# Side chains at a nanobody interface with a DUF4440 protein

The target was a bacterial DUF4440 domain-containing protein.

Target sequence: MDSPEAVLADEVRRLIEVVEQKRYSAMLASDVAALEDLLDDNLVYTHSFGERDDKAGYLEKVANRFFVYHEIHHSSERIIVRERCAIVAGTMRAKATVGTAIREINNSCMAVWGKSGNQWRLLAYQPTPLAG

Starting nanobody, numbered sequentially along the chain: QVQLQESGGGLVQAGGSLRLSCAASGTISGVYPMGWYRQAPGKQREWVAGILRRGTTVYADFVKGRFTISRDNAKNTVFLQMNSLKPEDTAVYYCNRWVPKESGKELPWGKGTQVTVSS

Computed backbone of the complex, before any changes:
Amino acid sequence: MDSPEAVLADEVRRLIEVVEQKRYSAMLASDVAALEDLLDDNLVYTHSFGERDDKAGYLEKVANRFFVYHEIHHSSERIIVRERCAIVAGTMRAKATVGTAIREINNSCMAVWGKSGNQWRLLAYQPTPLAG
Amino acid sequence: QVQLQESGGGLVQAGGSLRLSCAASGTISGVYPMGWYRQAPGKQREWVAGILRRGTTVYADFVKGRFTISRDNAKNTVFLQMNSLKPEDTAVYYCNRWVPKESGKELPWGKGTQVTVSS
């Protein structure tokens, strides 16, 4: 029988899977408003080759269509839950236009979600490109 | 059904400034992301600036540094301050909800307000 703490952690893991799916769906749709709701005001977003954006910079690039995703496949392989923090270790494959170039993306990634009030928002994202 | 009315356009010399207003007939205050768009003769309507639900402002690359979007939620009004105007800014300017392209959630477009920038 699971302890109350284990049951609560499982509920948070399910919620994190939901917000992870919402984030990737919003990326695929270029949905700037949905992304604003999912991103923490203190976001640190690292892109595949080390460029970093804060929340406003990330959203502005989406709005200007600097990033346009054509296809995204993602998985959450492990979710570590703490009281106000959840860490997702997973993978992400995508086809995207970045600037003027079409890119094939294949990353392992770490995403950090923070709880602010009753909302989980992405605090940090760090990908590592996987070799072919 | 919420109606949008743009105003504040006019004729101005290059380098000049204008302040556009977008008044809504119903509640949009703080709930919806709002955007400014423009359409020059013979061109498609293009996005200019956005103000998002939580107050984040974003700008099209061709206006960044010159235009500032803001809102007054109490008055259901969105503004566009346009500085350092260029002849290529000449267009009819419109406001609307800023929604994904295929969402179908745009409000009825207003008549717009003409901005003409002379050289």
């Amino acid at each position: 029988m699971d302890s109350p703490e284990a049951v609560l952690a499982d509920e948070v893991r399910r919620l994190i899977e939901v917000v992870e799916q919402k984030r990737y769906s919003a990326m695929l749709a270029s949905d700037v408003a949905a992304l604003e709701d999912l991103l923490d005001d203190n976001l640190v977003y690292t892109h595949s080759f080390g460029e970093r954006d804060d929340k406003a910079g990330y959203l502005e690039k989406v709005a200007n269509r600097f990033f346009v995703y054509h296809e995204i496949h993602h998985s959450s392989e492990r979710i570590i839950v703490r009281e106000r923090c959840a860490i997702v270790a997973g993978t992400m494959r995508a086809k995207a236009t970045v600037g003027t170039a079409i890119r094939e993306i294949n990353n392992s990634c770490m995403a950090v979600w923070g709880k602010s009030g009753n909302q989980w928002r992405l605090l940090a994202y760090q990908p590592t490109p996987l070799a072919g | 059904q919420v109606q949008l009315q743009e105003s504040g356009g006019g004729l101005v010399q290059a380098g000049g400034s204008l302040r556009l207003s977008c008044a809504a007939s119903g509640t949009i205050s703080g709930v919806y992301p709002m955007g400014w768009y423009r359409q020059a003769p013979g061109k498609q309507r293009e996005w200019v600036a956005g103000i998002l639900r939580r107050g984040t402002t974003v700008y099209a690359d061709f206006v960044k540094g010159r235009f500032t979007i803001s809102r007054d939620n109490a008055k259901n009004t969105v503004f566009l301050q346009m500085n350092s105007l260029k002849p290529e800014d000449t267009a009819v300017y419109y406001c609307n909800r800023w929604v994904p392209k295929e969402s179908g959630k745009e409000l009825p477009w207003g008549k717009g307000t003409q901005v003409t920038v002379s050289s």

All structures and effects on binding described here were computed predictions, not measurements.

## CDR3 and CDR1

Under K101P, in the binder's CDR3, predicted affinity fell steeply. K101 had made no consistent contact with the target, yet the variant could not be placed on it with confidence. Lost contacts do not explain this, though proline restricts the backbone and may have distorted the loop.

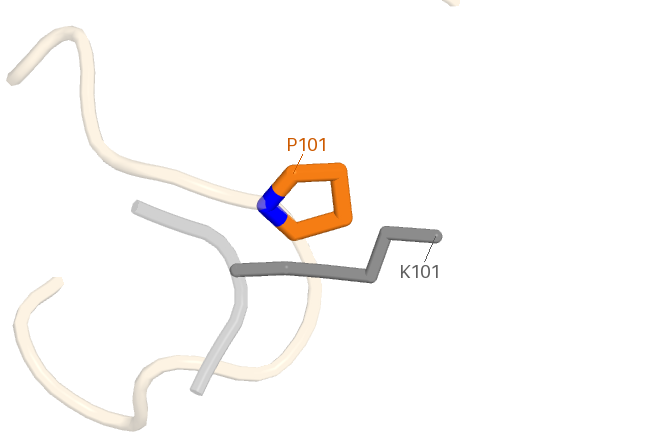
K101P, with the old side chain gray and the new one orange; target residues, otherwise blue, are too distant to be drawn. Each close-up shows one of several predicted models, with close polar atoms joined by dashes; a bond that most other predictions lack is treated as absent in the text.

The next variant modeled was W98V, and it appeared to enhance binding greatly. The binder's tryptophan had rested against target V32 and A63, whereas valine only grazed target V32 and A33. Since less contact gave a better result, the bulky ring may have hindered the seating of the rest of the binder. This variant became the current lead.

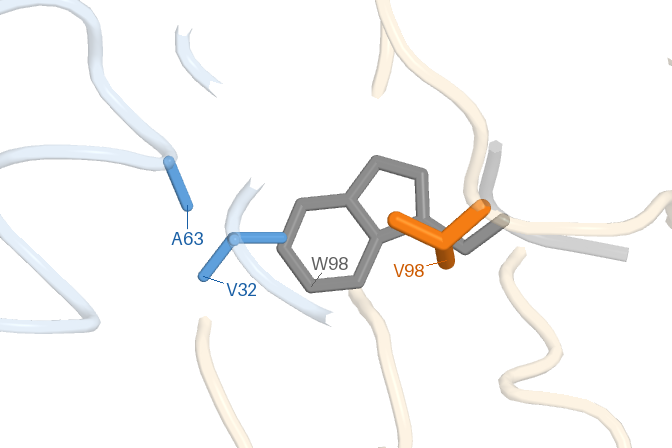
W98V beside target V32 and A63.

For P100Y, the computed effect on binding was strongly unfavorable. Proline had lain against target D31, and tyrosine reached both that residue and target V32. The extra contact did not help, perhaps because the rigidity of proline mattered more for shaping CDR3.

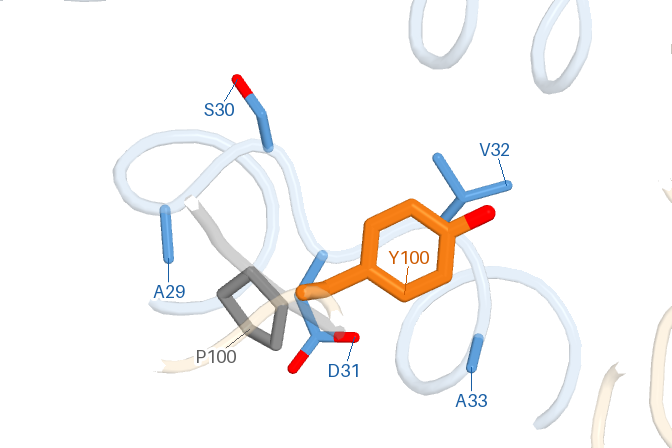
P100Y beside the target stretch from A29 to A33.

It would seem from the prediction that P33M, in CDR1, left affinity far lower. The binder's P33 had sat against target A33, but the variant adopted a different pose, with methionine against target P4, V7 and L8. A long side chain may not have fitted at the original site.

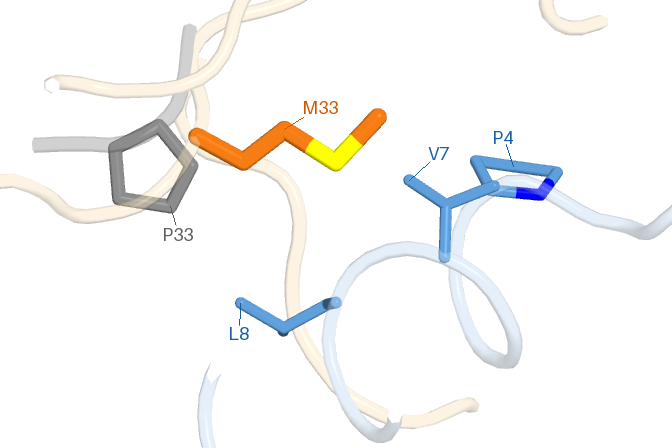
P33M with target P4, V7 and L8, the old binder overlaid on the new pose.

## The acidic patch and the loops around it

The binder was changed by R54K/Y59N in CDR2, and predicted binding weakened. R54 had hydrogen-bonded to the backbone of target E36 and L39 and formed a salt bridge with target D41. Lysine lost these links and paired with target D37 instead. N59 kept the backbone hydrogen bonds to target E60 and N64. Elsewhere, binder G55 lost its bond to target E36 and binder T56 its contact with target L59, while K101 gained contacts with target A29 and S30. Arginine can donate hydrogen bonds over a broader span than lysine, which may explain the loss, but neither substitution was tested alone.

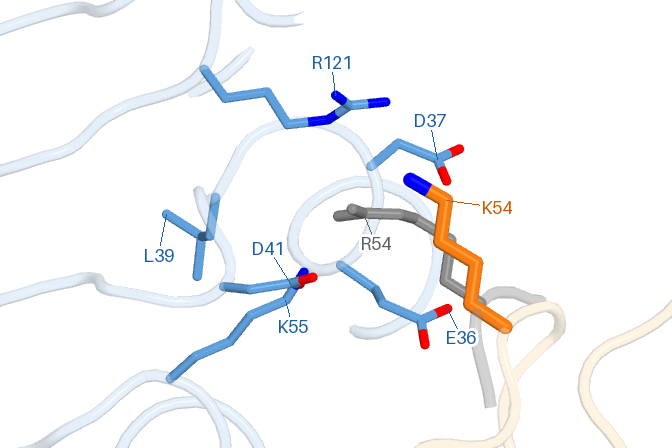
R54K among target E36, D37, L39, D41, K55 and R121.

In this binder, R53Q/K101R sharply reduced modeled binding. R53 had made a salt bridge with target D37 and a backbone hydrogen bond to target E36. The variant took another pose, with Q53 bonding to target K115 and N118, and R101 lying against target E5 and A6. Removing a positive charge may have loosened the hold on the acidic patch, although K101R could also have contributed.

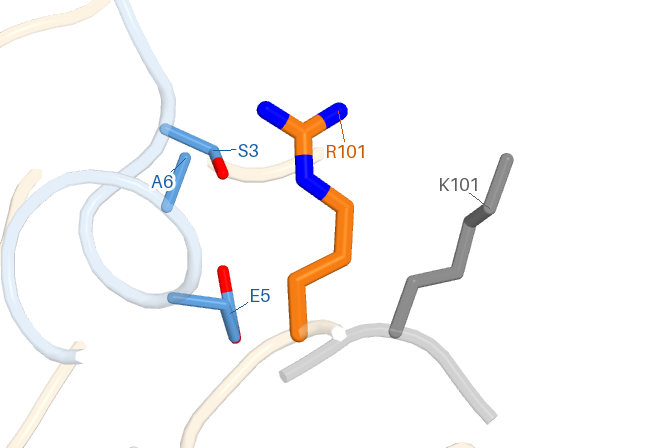
K101R with target S3, E5 and A6, the old binder overlaid on the new pose.

Under G55V, expected affinity moved far downward. The backbone hydrogen bond to target E36 survived, while binder D61 lost its packing against target N64 and K101 gained contacts with target L28, A29 and V68. These changes offer no clear cause. Glycine permits backbone angles that valine resists, so the CDR2 turn may have been strained.

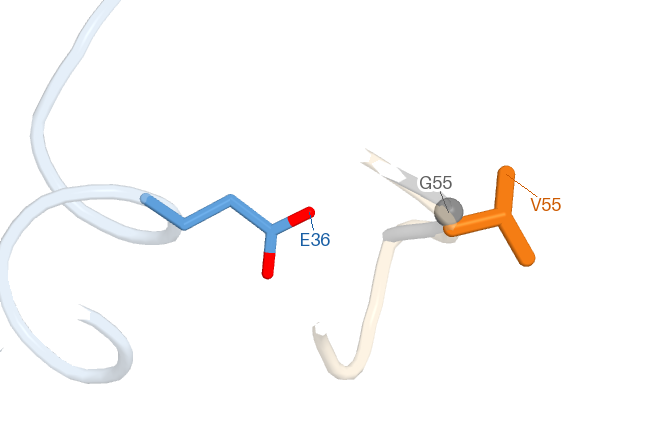
G55V next to target E36.

Modeled next was V98L/K101G, which appeared to impair binding severely. Leucine lost the light contact that valine had with target V32 and A33. K101 had only brushed target R65, and glycine similarly brushed target A29 and S30. Such faint contacts explain little; added bulk at position 98, a looser CDR3, or both may have been responsible.

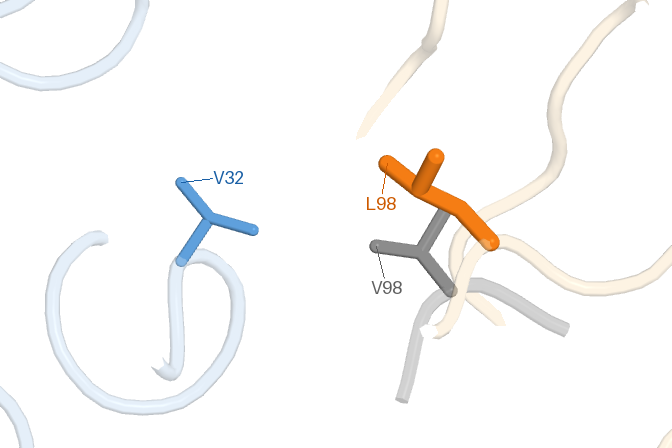
V98L near target V32.

The predicted effect of R54E was highly unfavorable. Glutamate formed salt bridges with target K55 and R121, two positive residues that arginine had sat close to. However, it also brought negative charge beside target E36 and D41, and the backbone hydrogen bonds from binder positions 54, 55 and 56 to target E36 disappeared. In this region of mixed charge, satisfying the acids and the target backbone seemed to matter most, consistent with the loss in the lysine variant.

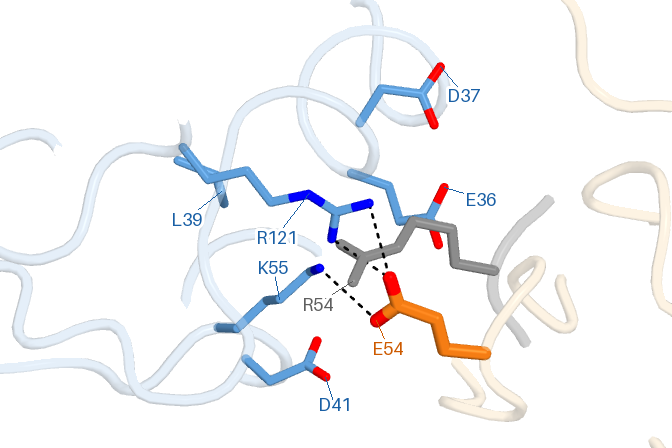
R54E among target E36, D37, L39, D41, K55 and R121.

It would seem that P33S left computed affinity higher. Where proline had pressed against target A33, serine made only glancing contact with target A33 and E36. Taken with the methionine result, this suggests that a small, polar side chain suited the edge of the acidic patch. P33S joined W98V in the current lead.

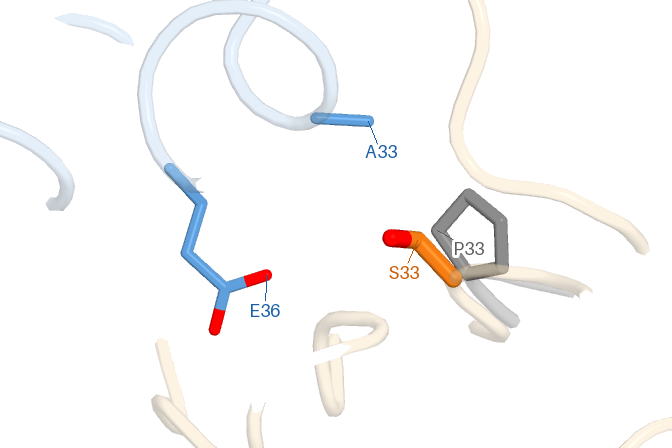
P33S beside target A33 and E36.

## CDR2 near target V32, E36 and D37

The binder was changed by L52N/R53K, and a large predicted impairment followed. L52 had nestled against target V32 and E36, while R53 paired with target D37. No reliable pose emerged for the variant, so its contacts could not be read. Lysine preserved the charge, which casts suspicion on the loss of hydrophobic leucine, but the two effects were not separated.

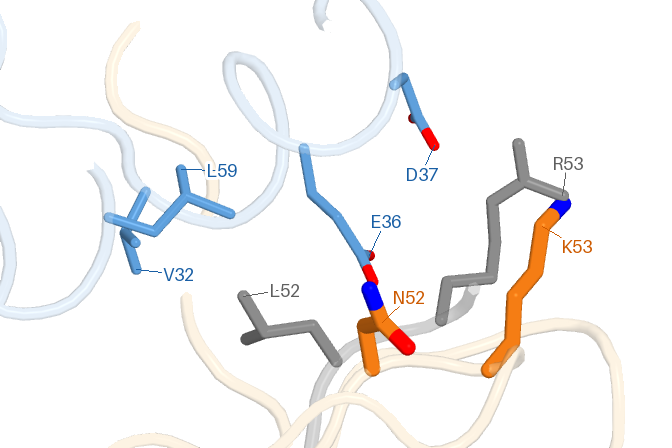
L52N/R53K overlaid on the earlier design's pose, with target V32, E36, D37 and L59.

In this binder, L52S/Y59K greatly reduced predicted binding. Again the placement was uncertain. Serine removed the nonpolar bulk that had met target V32, and lysine replaced a tyrosine whose backbone had bonded to target E60 and N64. Both variants with a polar residue at position 52 thus fared badly, though each carried a second substitution.

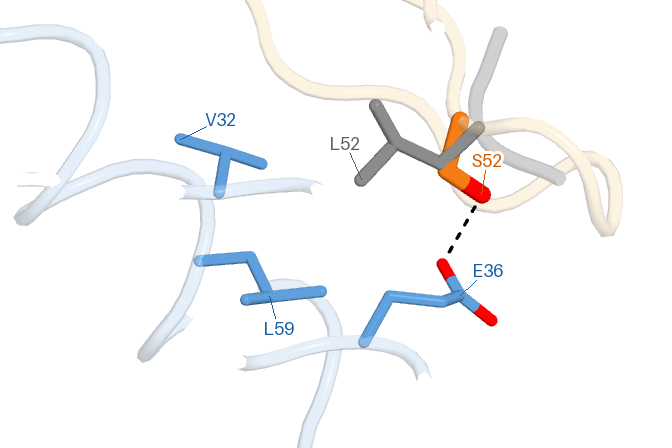
L52S with target V32, E36 and L59.

Under R53D/G55T, modeled affinity dropped steeply. Both original residues had made backbone hydrogen bonds to target E36, and the variant had no dependable pose. In the old arrangement, aspartate would be expected to repel target D37, the former partner of R53, while branched threonine might strain the turn, as proposed for valine.

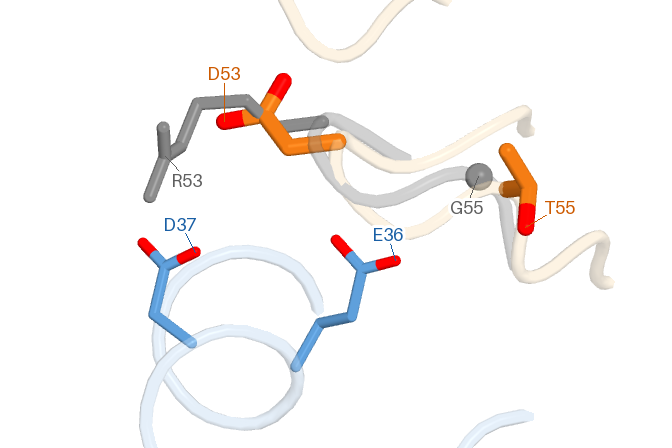
R53D/G55T overlaid on the earlier design's pose, with target E36 and D37.

When R53Y/P100K was modeled, it appeared to weaken binding greatly. Tyrosine kept the backbone bond to target E36 but lost the salt bridge to target D37. Lysine, like proline, lay against target D31. Binder R54 also lost its bond to target L39, and W47 replaced D61 in packing against target N64, while K101 gained bonds to target L28 and A29. The missing salt bridge and a less rigid CDR3 were both plausible causes.

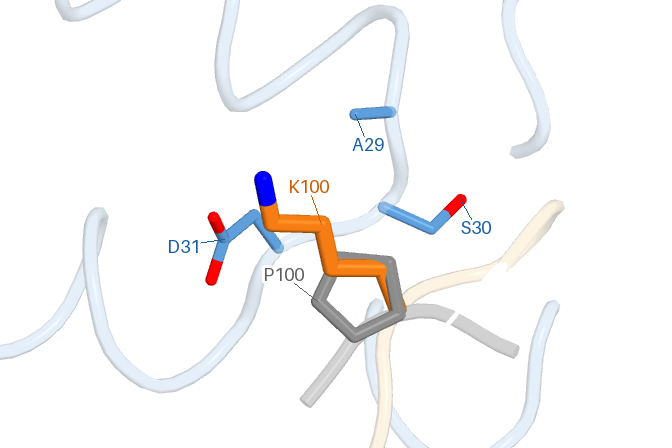
P100K beside target A29, S30 and D31.

For R53F alone, the computed effect was strongly unfavorable. Phenylalanine retained the backbone bond to target E36, but the salt bridge with target D37 vanished and the pose shifted. This variant isolated position 53 and supported the inference that its charge pair helped to hold CDR2 in place.

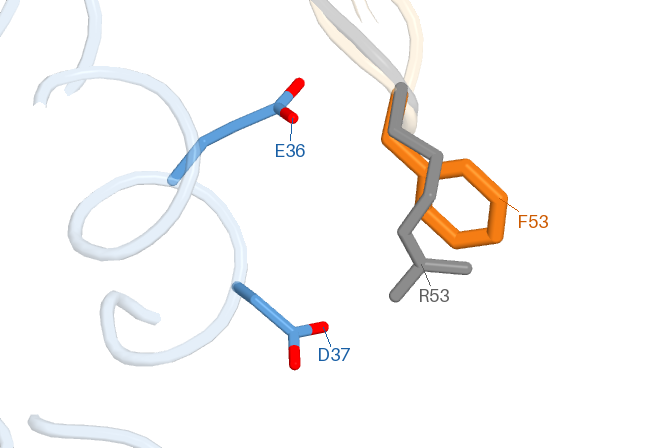
R53F facing target E36 and D37.

## CDR2 along the target helix from K55 to N64

It would seem that T57I/V58I left predicted affinity higher. T57 had grazed target E60, and I57 lightly touched target A56 as well. I58 stayed against target L59 and E60 but lacked the contact that valine had made with target A63. Isoleucine preserves the branching of both original residues and adds nonpolar surface, which may have suited this helix face. The contacts did not reveal which substitution helped, and both entered the current lead.

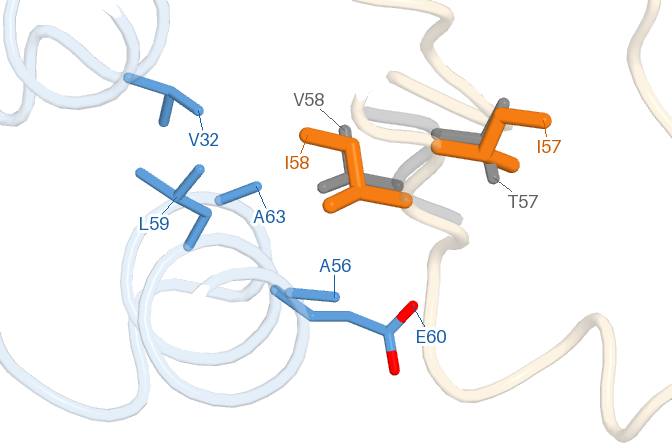
T57I/V58I with target V32, A56, L59, E60 and A63.

The binder was changed by T56R, and what followed was weaker modeled binding. Threonine had hydrogen-bonded to target E36 through both backbone and side chain, while resting against target A56 and L59. Arginine traded those bonds for salt bridges with target E36 and D41 and came close to the positive target K55. Binder R53 and R54 also lost their backbone bonds to target E36. The new charge pairs apparently could not repay the disruption of this network.

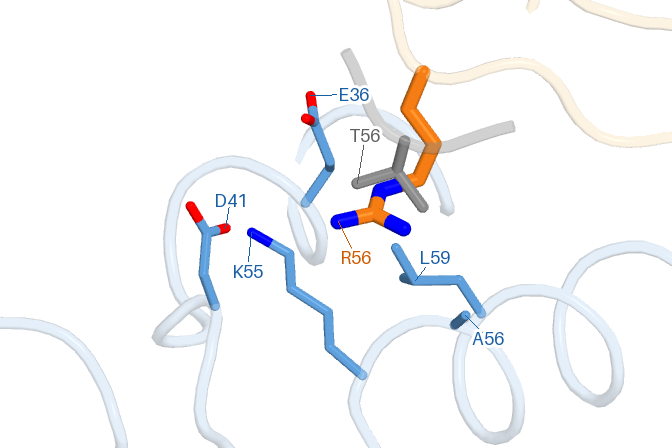
T56R among target E36, D41, K55, A56 and L59.

## The whole interface

The best design carried P33S/T57I/V58I/W98V. It was predicted to bind far better than the starting nanobody, and its interface was modeled with confidence.

Final sequence: QVQLQESGGGLVQAGGSLRLSCAASGTISGVYSMGWYRQAPGKQREWVAGILRRGTIIYADFVKGRFTISRDNAKNTVFLQMNSLKPEDTAVYYCNRVVPKESGKELPWGKGTQVTVSS

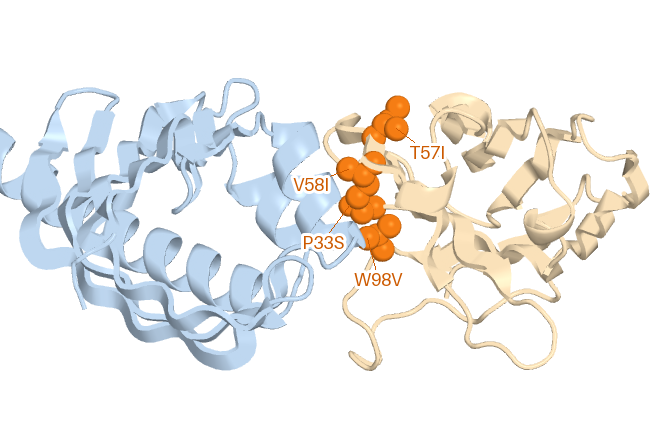
The final complex, with the target pale blue, the binder pale orange and the side chains of P33S/T57I/V58I/W98V as orange spheres.

The predictions favored a binder anchored through CDR2, with the backbone of positions 53 to 56 hydrogen-bonded to target E36. They favored arginine at 53 to pair with target D37, arginine at 54 to reach target D41 and the nearby backbone, glycine at 55, and the small hydroxyl-bearing threonine at 56. Around this polar center, they favored nonpolar side chains: leucine at 52 against target V32, and the isoleucine pair at 57 and 58 by the helix bearing target L59 and E60, though both preferences rested on paired substitutions. Binder W47, Y59 and D61 extended the contact along that helix. At the margins, compact residues did best: serine at 33, valine at 98 and proline at 100.

The predictions argued against removing or reversing the positive charges at binder positions 53 and 54, adding bulk at 33, 55, 56, 98 or 100, and placing proline at 101. An added contact was no guarantee of better predicted binding, especially when it came at the expense of the hydrogen bonds around target E36.